# Mutating a minibinder against a response regulator receiver protein

The starting design is a helical minibinder of 65 residues that rests its first two helices against a response regulator receiver protein from Bacteroidota.

Target sequence: MKEVSILYICRNADIVDTMVRVINKTENWKGVGVQTDDQAMEIFSENNFDIILLGSGIEDASEKRLRSYFTSRCEDVIVIQHYGGGSGLLQTEILQALSQKE

Starting binder sequence: MTFEERILNALEKDFEDFYKYYKERGEYSDKEILDMFMDEFRRRFPGYSEKTLEKFYEVFKKHIN

This is the structural model for those sequences.
């Protein structure tokens, strides 16, 4: 069984907590969440992630900065923007991203 | 398990969470919740055929009790 490390980024703390719980419902998926660009860059530098999920409220400038930061340090990381209300299609979006790495 | 089976399993889990959330609010019928989920899926993953979408729809209906 292959473990998948997932970083979720969203300005709203309640949404972060909810999404991390949804991510961790899947066996072998380990999700952590942060709210700010600085927190995201710090945790990324200290850990290995397979997928980065950009949640609601992330400004275009922040998305560009974060994508540049992540991809410059790890060519294999996949950055996905999570769309829609609530948890929606979170697990499906993660699975689709993982299939692209195969 | 095939990739298609993994995707359908993930969709079922996503639907269960989606359905529970909106059902608890009490403002939506079962059909409305299902249609909302299918609309979001269609928008996010536009490459699926109508035939496949119909199959997924019937699978999700089974989770409505």
């Amino acid at each position: 069984m292959k473990e998948v490390s997932i970083l979720y980024i969203c300005r709203n703390a309640d949404i972060v907590d909810t999404m991390v719980r949804v991510i961790n419902k899947t066996e072998n998926w380990k999700g952590v969440g942060v709210q700010t660009d600085d927190q995201a860059m710090e945790i990324f530098s200290e850990n290995n992630f397979d997928i980065i999920l950009l949640g609601s409220g992330i400004e275009d400038a922040s998305e560009k900065r974060l994508r540049s930061y992540f991809t410059s340090r790890c060519e294999d990381v996949i950055v996905i923007q999570h769309y829609g209300g609530g948890s929606g299609l979170l697990q499906t979006e993660i699975l689709q991203a993982l299939s692209q790495k195969e | 398990m095939t990739f298609e089976e993994r995707i359908l399993n993930a969709l079922e889990k996503d639907f269960e969470d989606f359905y529970k959330y909106y059902k608890e609010r009490g403002e939506y019928s079962d059909k409305e919740i299902l249609d909302m989920f299918m609309d979001e899926f269609r928008r996010r993953f536009p490459g699926y055929s109508e035939k496949t979408l119909e199959k997924f729809y019937e699978v999700f209906k089974k989770h409505i009790n």

Binder helix 1 lies along the target helix carrying Q91, T92 and L95. Binder D14 hydrogen bonds to the start of that helix, and D17 forms a salt bridge with target K25. Binder F37, F41, R44 and F45 gather around target L89, with R44 also pairing with target E93. All structures and binding effects described here are computed predictions, not laboratory measurements.

## I7L, A10M, K13R and Y21W

These four helix 1 mutations make the modelled interaction stronger. Where alanine touched only target Q91, the longer M10 also reaches W29, T92 and L95. R13 adds hydrogen bonds to target T26 and Q91, W21 finds target G85 and G86, and L7 stays against target L95. Greater burial may explain the gain, though no mutation is tested alone. This variant becomes the baseline.

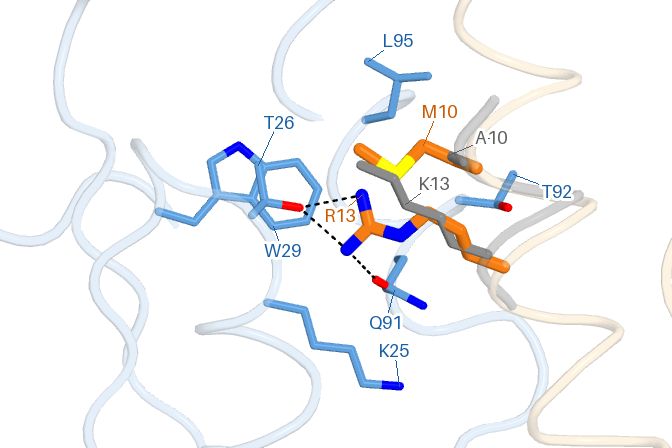
A10M and K13R near target T26, W29, Q91 and L95, with old side chains gray, new ones orange and target residues blue. In every panel, a dashed line is a polar contact in that particular model; the text goes by what most predictions agree on, which may be fewer bonds.

## F3W, D14L, D17A and F45I

The modelled interaction gets much weaker with this set, and the binder cannot be placed reliably. Leucine cannot reproduce the side-chain hydrogen bonds of D14, nor alanine the salt bridge to target K25. These are plausible causes, although two contacting phenylalanines change too.

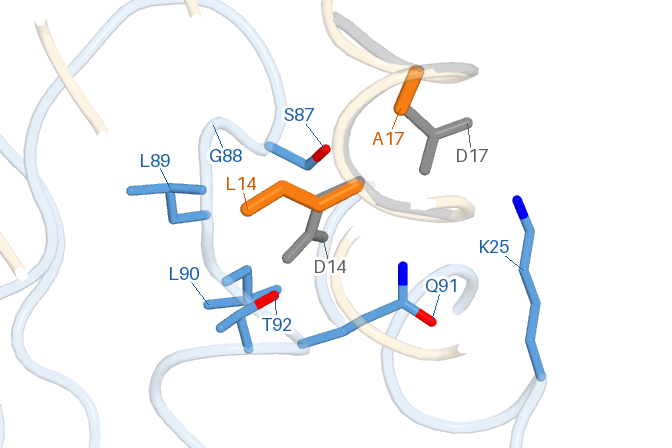
D14L and D17A, overlaid on the earlier pose, near target K25, Q91 and T92.

## F3L and Y48F

Pairing F3L with Y48F weakens the modelled interaction. The smaller L3 keeps target S99 but loses L95, while binder loop position 48 has no lasting contact in either form. Lost packing could be responsible, as could an effect of Y48F within the binder.

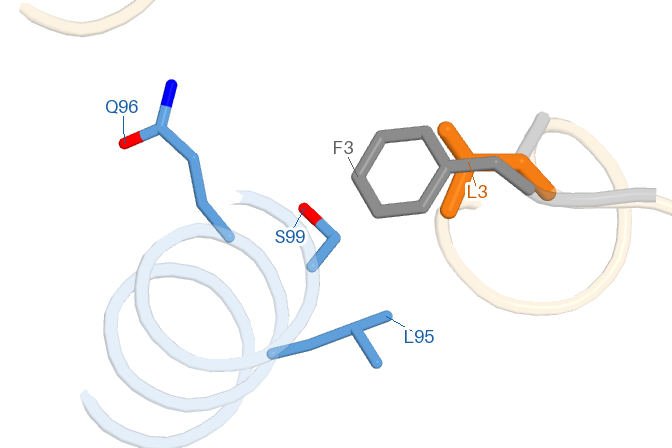
F3L beside target L95, Q96 and S99.

## R13A and D14N

With R13A and D14N, the modelled interaction is far weaker, and no dependable pose emerges. Alanine cannot make the arginine's hydrogen bonds to target T26 and Q91. Asparagine resembles aspartate in size but lacks its negative charge, which generally suits the exposed backbone NH groups at the start of a helix. Either loss could matter.

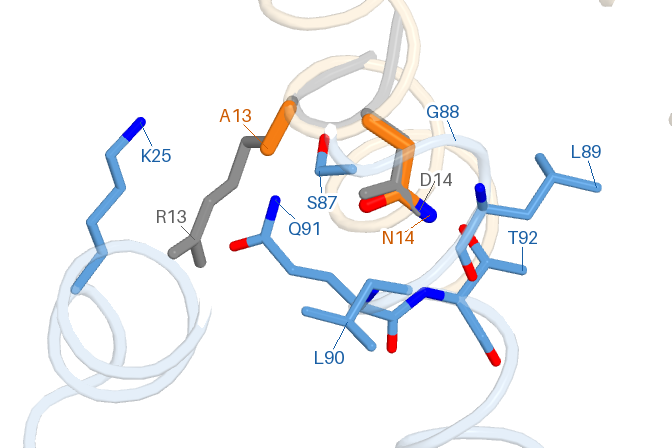
R13A and D14N, overlaid on the earlier pose, near target Q91 and T92.

## L7E, D14H, D17F and Y22I

This combination greatly weakens the modelled interaction and leaves the binder's placement uncertain. L7E puts a charge where leucine met target L95, while D14H and D17F remove the carboxylates that engaged target Q91, T92 and K25. These seem likelier causes than losing Y22, which only grazed target G85.

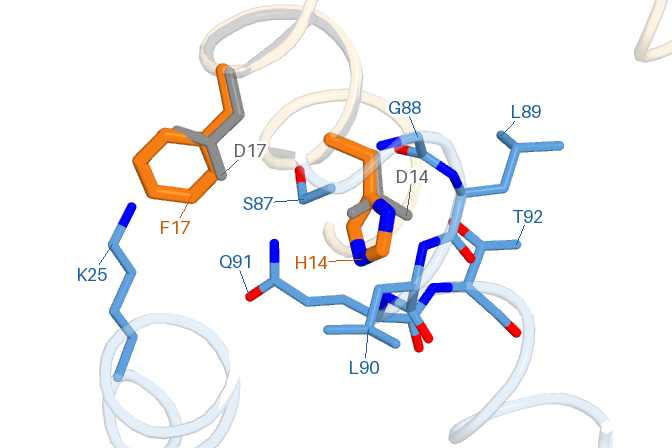
D14H and D17F, overlaid on the earlier pose, near target K25, Q91 and T92.

## L11A, K23M, E40L and K55R

Together these mutations strengthen the modelled interaction. On binder helix 2, E40 touched only target L89, whereas L40 also covers G84 and G88, a patch that plausibly prefers a nonpolar neighbor. A11 gives up packing against target T92 but keeps its backbone hydrogen bond, and positions 23 and 55 make no persistent contact. The contacts point to E40L without isolating it, and all four mutations enter the baseline.

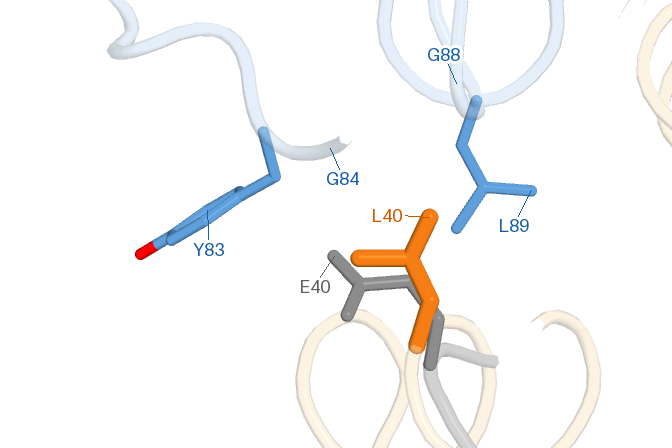
E40L beside target Y83, G84, G88 and L89.

## R13K and W21Q

R13K with W21Q leaves the modelled interaction about the same. K13 loses the hydrogen bonds to target T26 and Q91, while Q21 keeps contact with target G86 and gains hydrogen bonds to S87. Gain and loss may cancel, and the baseline keeps R13 and W21.

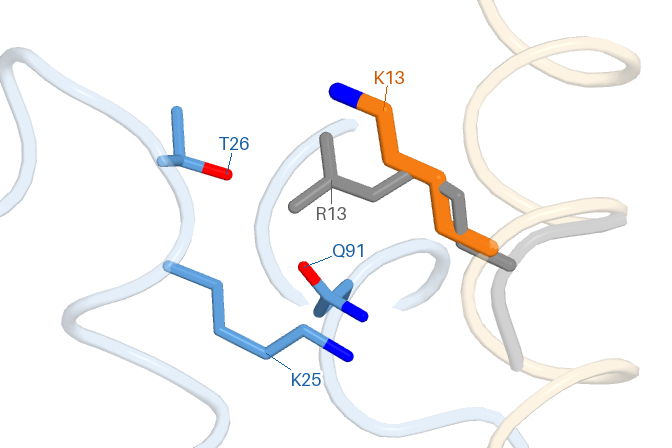
R13K near target K25, T26 and Q91.

## R13I, K20N, F41I and F45S

A much weaker modelled interaction follows these mutations, with no trustworthy pose. Binder F41 lay against target L89, and F45, in the loop after helix 2, covered L89, T92, E93 and Q96. Smaller side chains probably leave this surface poorly filled. R13I also removes a hydrogen bond donor, whereas K20 had no steady target partner.

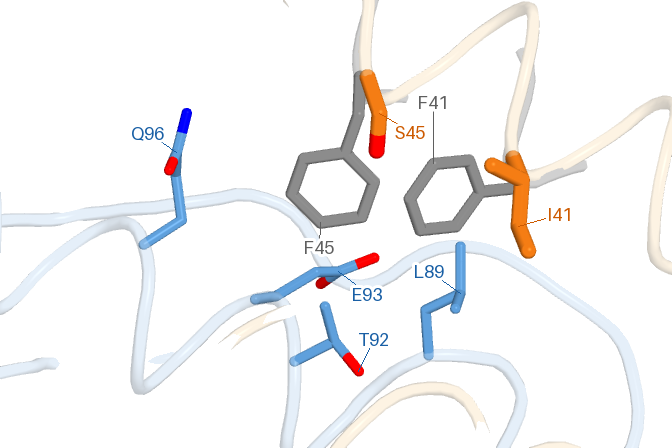
F41I and F45S, overlaid on the earlier pose, near target L89, T92, E93 and Q96.

## F3M, A11H, R13N and F45I

The modelled interaction weakens sharply in this variant, and its geometry is unresolved. Histidine may crowd target T92, which the backbone of A11 approached closely, and branched isoleucine may not replace the broad ring of F45. The mutations at contact positions 3 and 13 could also contribute.

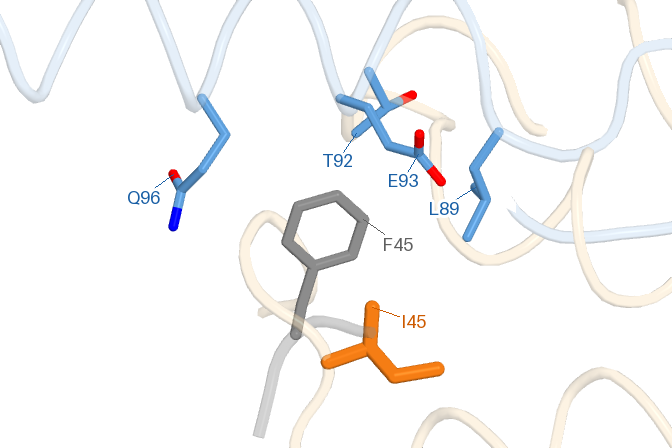
F45I, overlaid on the earlier pose, near target L89, T92, E93 and Q96.

## F3I, D14L, F37I and R44N

These substitutions make the modelled interaction far weaker, and the binder finds no convincing position. Both contacting helices lose polar groups: D14, which bonded to the backbone of target L90, Q91 and T92, and R44, which paired with target E93. The rings that met target L95 and L89 go too, so the cause cannot be narrowed down.

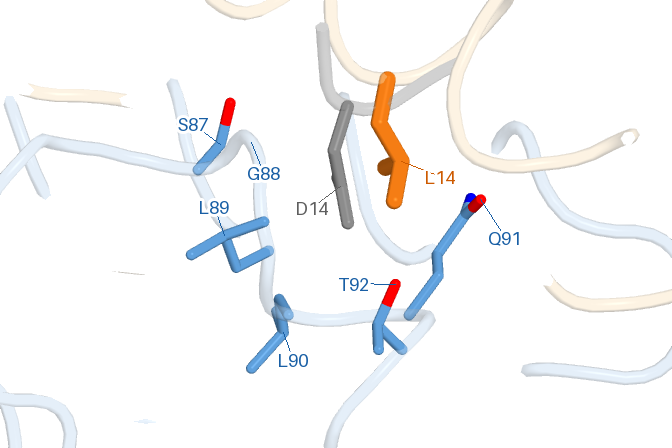
D14L beside target L90, Q91 and T92.

## R13A and L40V

Combining R13A and L40V gives a much weaker modelled interaction, without a reliable pose. Valine is nonpolar but may be too short to cover target G84, G88 and L89 as leucine did. Alanine also removes the hydrogen-bonding group of R13, so the effects cannot be separated.

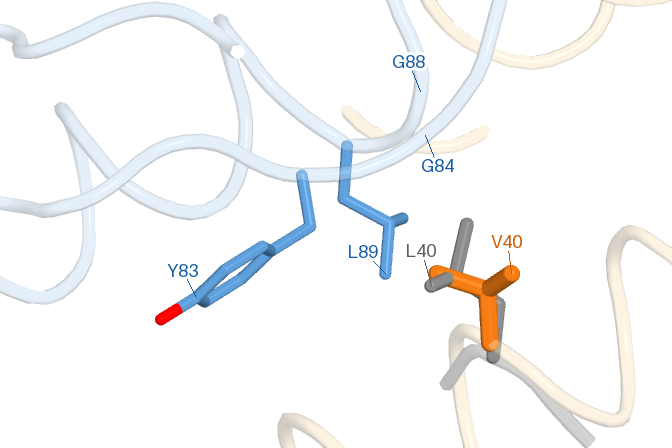
L40V beside target Y83, G84, G88 and L89.

## D14Y and R44Y

With tyrosine at both positions, the modelled interaction gets far weaker and the binding mode is unclear. Tyrosine's hydroxyl sits on a bulky neutral ring, probably a poor substitute both for a compact carboxylate against the target backbone and for a positive charge beside target E93.

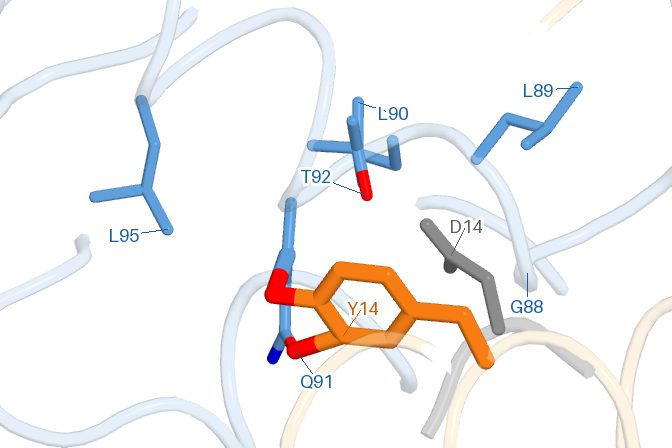
D14Y near target L90, Q91, T92 and L95.

## F3L and F18Y

The modelled interaction gets stronger with F3L and F18Y. Binder F18 only brushed the target's glycine-rich loop, whereas Y18 rests on G88. L3 again loses target L95, but binder L7 now gains contacts with L95 and Q96. Since F3L also appeared in a variant that fared worse, its effect may depend on context, or Y18 may outweigh it. Both mutations join the baseline.

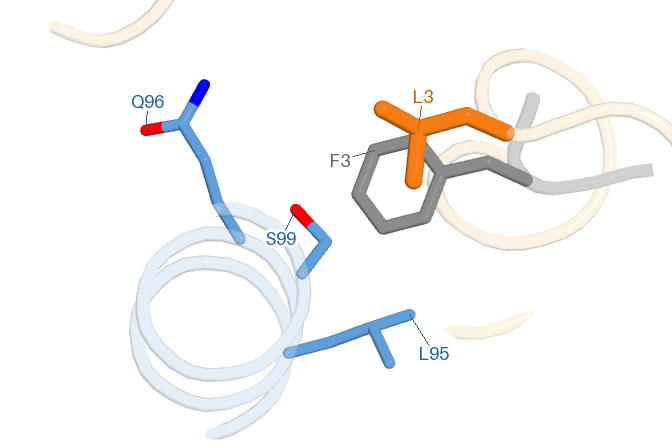
F3L near target L95, Q96 and S99.

## Y18S and R44K

Y18S and R44K yield a stronger modelled interaction. S18 trades packing on target G88 for a hydrogen bond to the backbone of G85. K44 preserves the salt bridge with target E93 and adds a hydrogen bond to the backbone of Q81, while binder R43 settles against target Y83. Satisfying the target's backbone polar groups may supply the benefit, and both mutations are carried forward.

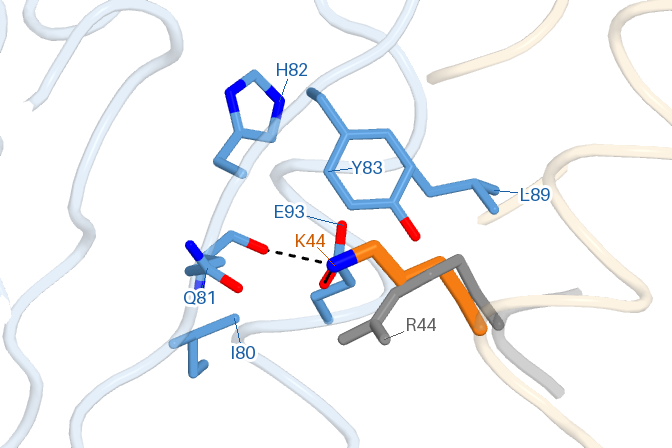
R44K near target Q81, Y83, L89 and E93.

## T2S and S18Y

The modelled interaction is essentially unchanged by T2S and S18Y. Binder position 2 has no lasting target contact. Y18 returns to target G88 at the cost of the G85 hydrogen bond, while binder W21 loses target G85 and R43 loses target Y83. This tolerance suggests that R44K mattered more in the preceding gain. The baseline stays as it is.

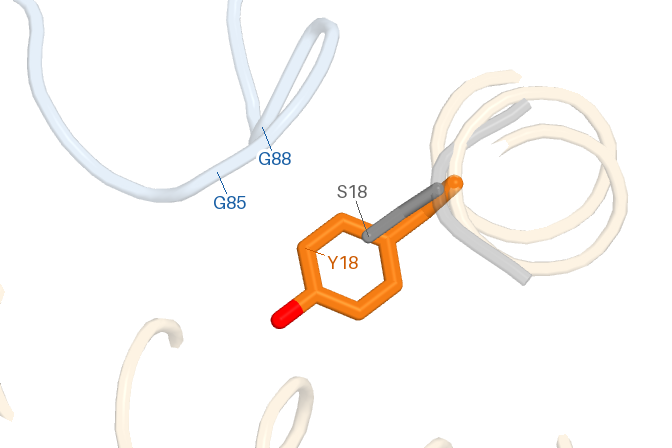
S18Y beside target G85 and G88.

## F37P and L40V

F37P with L40V makes the modelled interaction much weaker, and no clear pose results. Both original residues lay against target L89. Proline lacks a backbone NH and may distort binder helix 2, while valine shortens the reach toward target Y83 and G88. Both variants containing L40V fare badly, but neither isolates it.

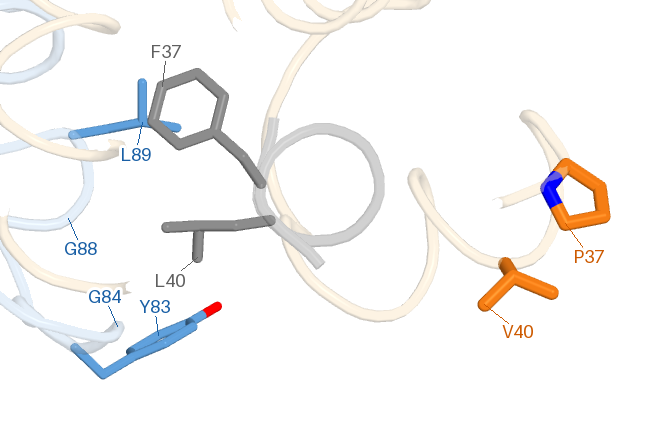
F37P and L40V, overlaid on the earlier pose, near target Y83, G88 and L89.

## M10Y and K44R

Under M10Y and K44R, the modelled interaction becomes far weaker. Y10 retains target W29, Q91 and L95 but loses T92. R44 keeps the salt bridge to target E93 but not the Q81 hydrogen bond, and binder R43 leaves target Y83. A rigid ring may fit less well than flexible methionine, though these modest contact changes do not fully explain so large a drop.

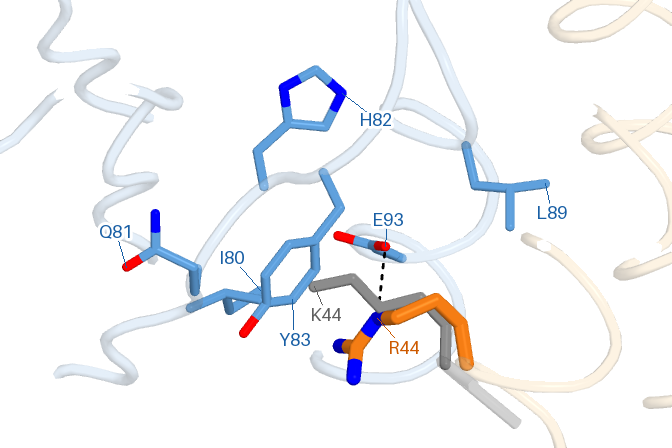
K44R near target Q81, Y83, L89 and E93.

## The design with F3L, I7L, A10M, L11A, K13R, F18S, Y21W, K23M, E40L, R44K and K55R

The best design is the baseline reached with Y18S and R44K. Its modelled interaction is far stronger than that of the starting design, and its interface is predicted with confidence.

Final binder sequence: MTLEERLLNMAERDFEDSYKWYMERGEYSDKEILDMFMDLFRRKFPGYSEKTLERFYEVFKKHIN

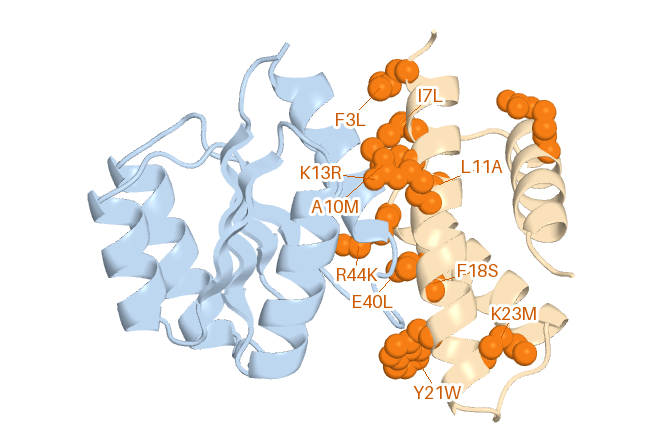
The final complex, with the target pale blue, the binder pale orange and side chains that differ from the start as orange spheres.

The predictions favor aspartate at binder position 14, facing the start of the target helix at Q91 and T92. Every variant replacing it fares far worse, although each carries other mutations. They also favor a positive charge at position 44 for target E93, with lysine additionally reaching the Q81 backbone, and they keep binder D17 opposite target K25.

Around these polar contacts, the favored design encloses target L89 with binder F37, L40, F41 and F45, and covers target L95 with L7 and M10. Position 13 appears to suit a long, positive side chain. Positions 18 and 21, facing the glycine-rich loop, seem to accept either aromatic packing or polar hydrogen bonding. The predictions argue against removing the interface charges at 14, 17 and 44, shrinking the side chains around target L89, or placing proline in helix 2.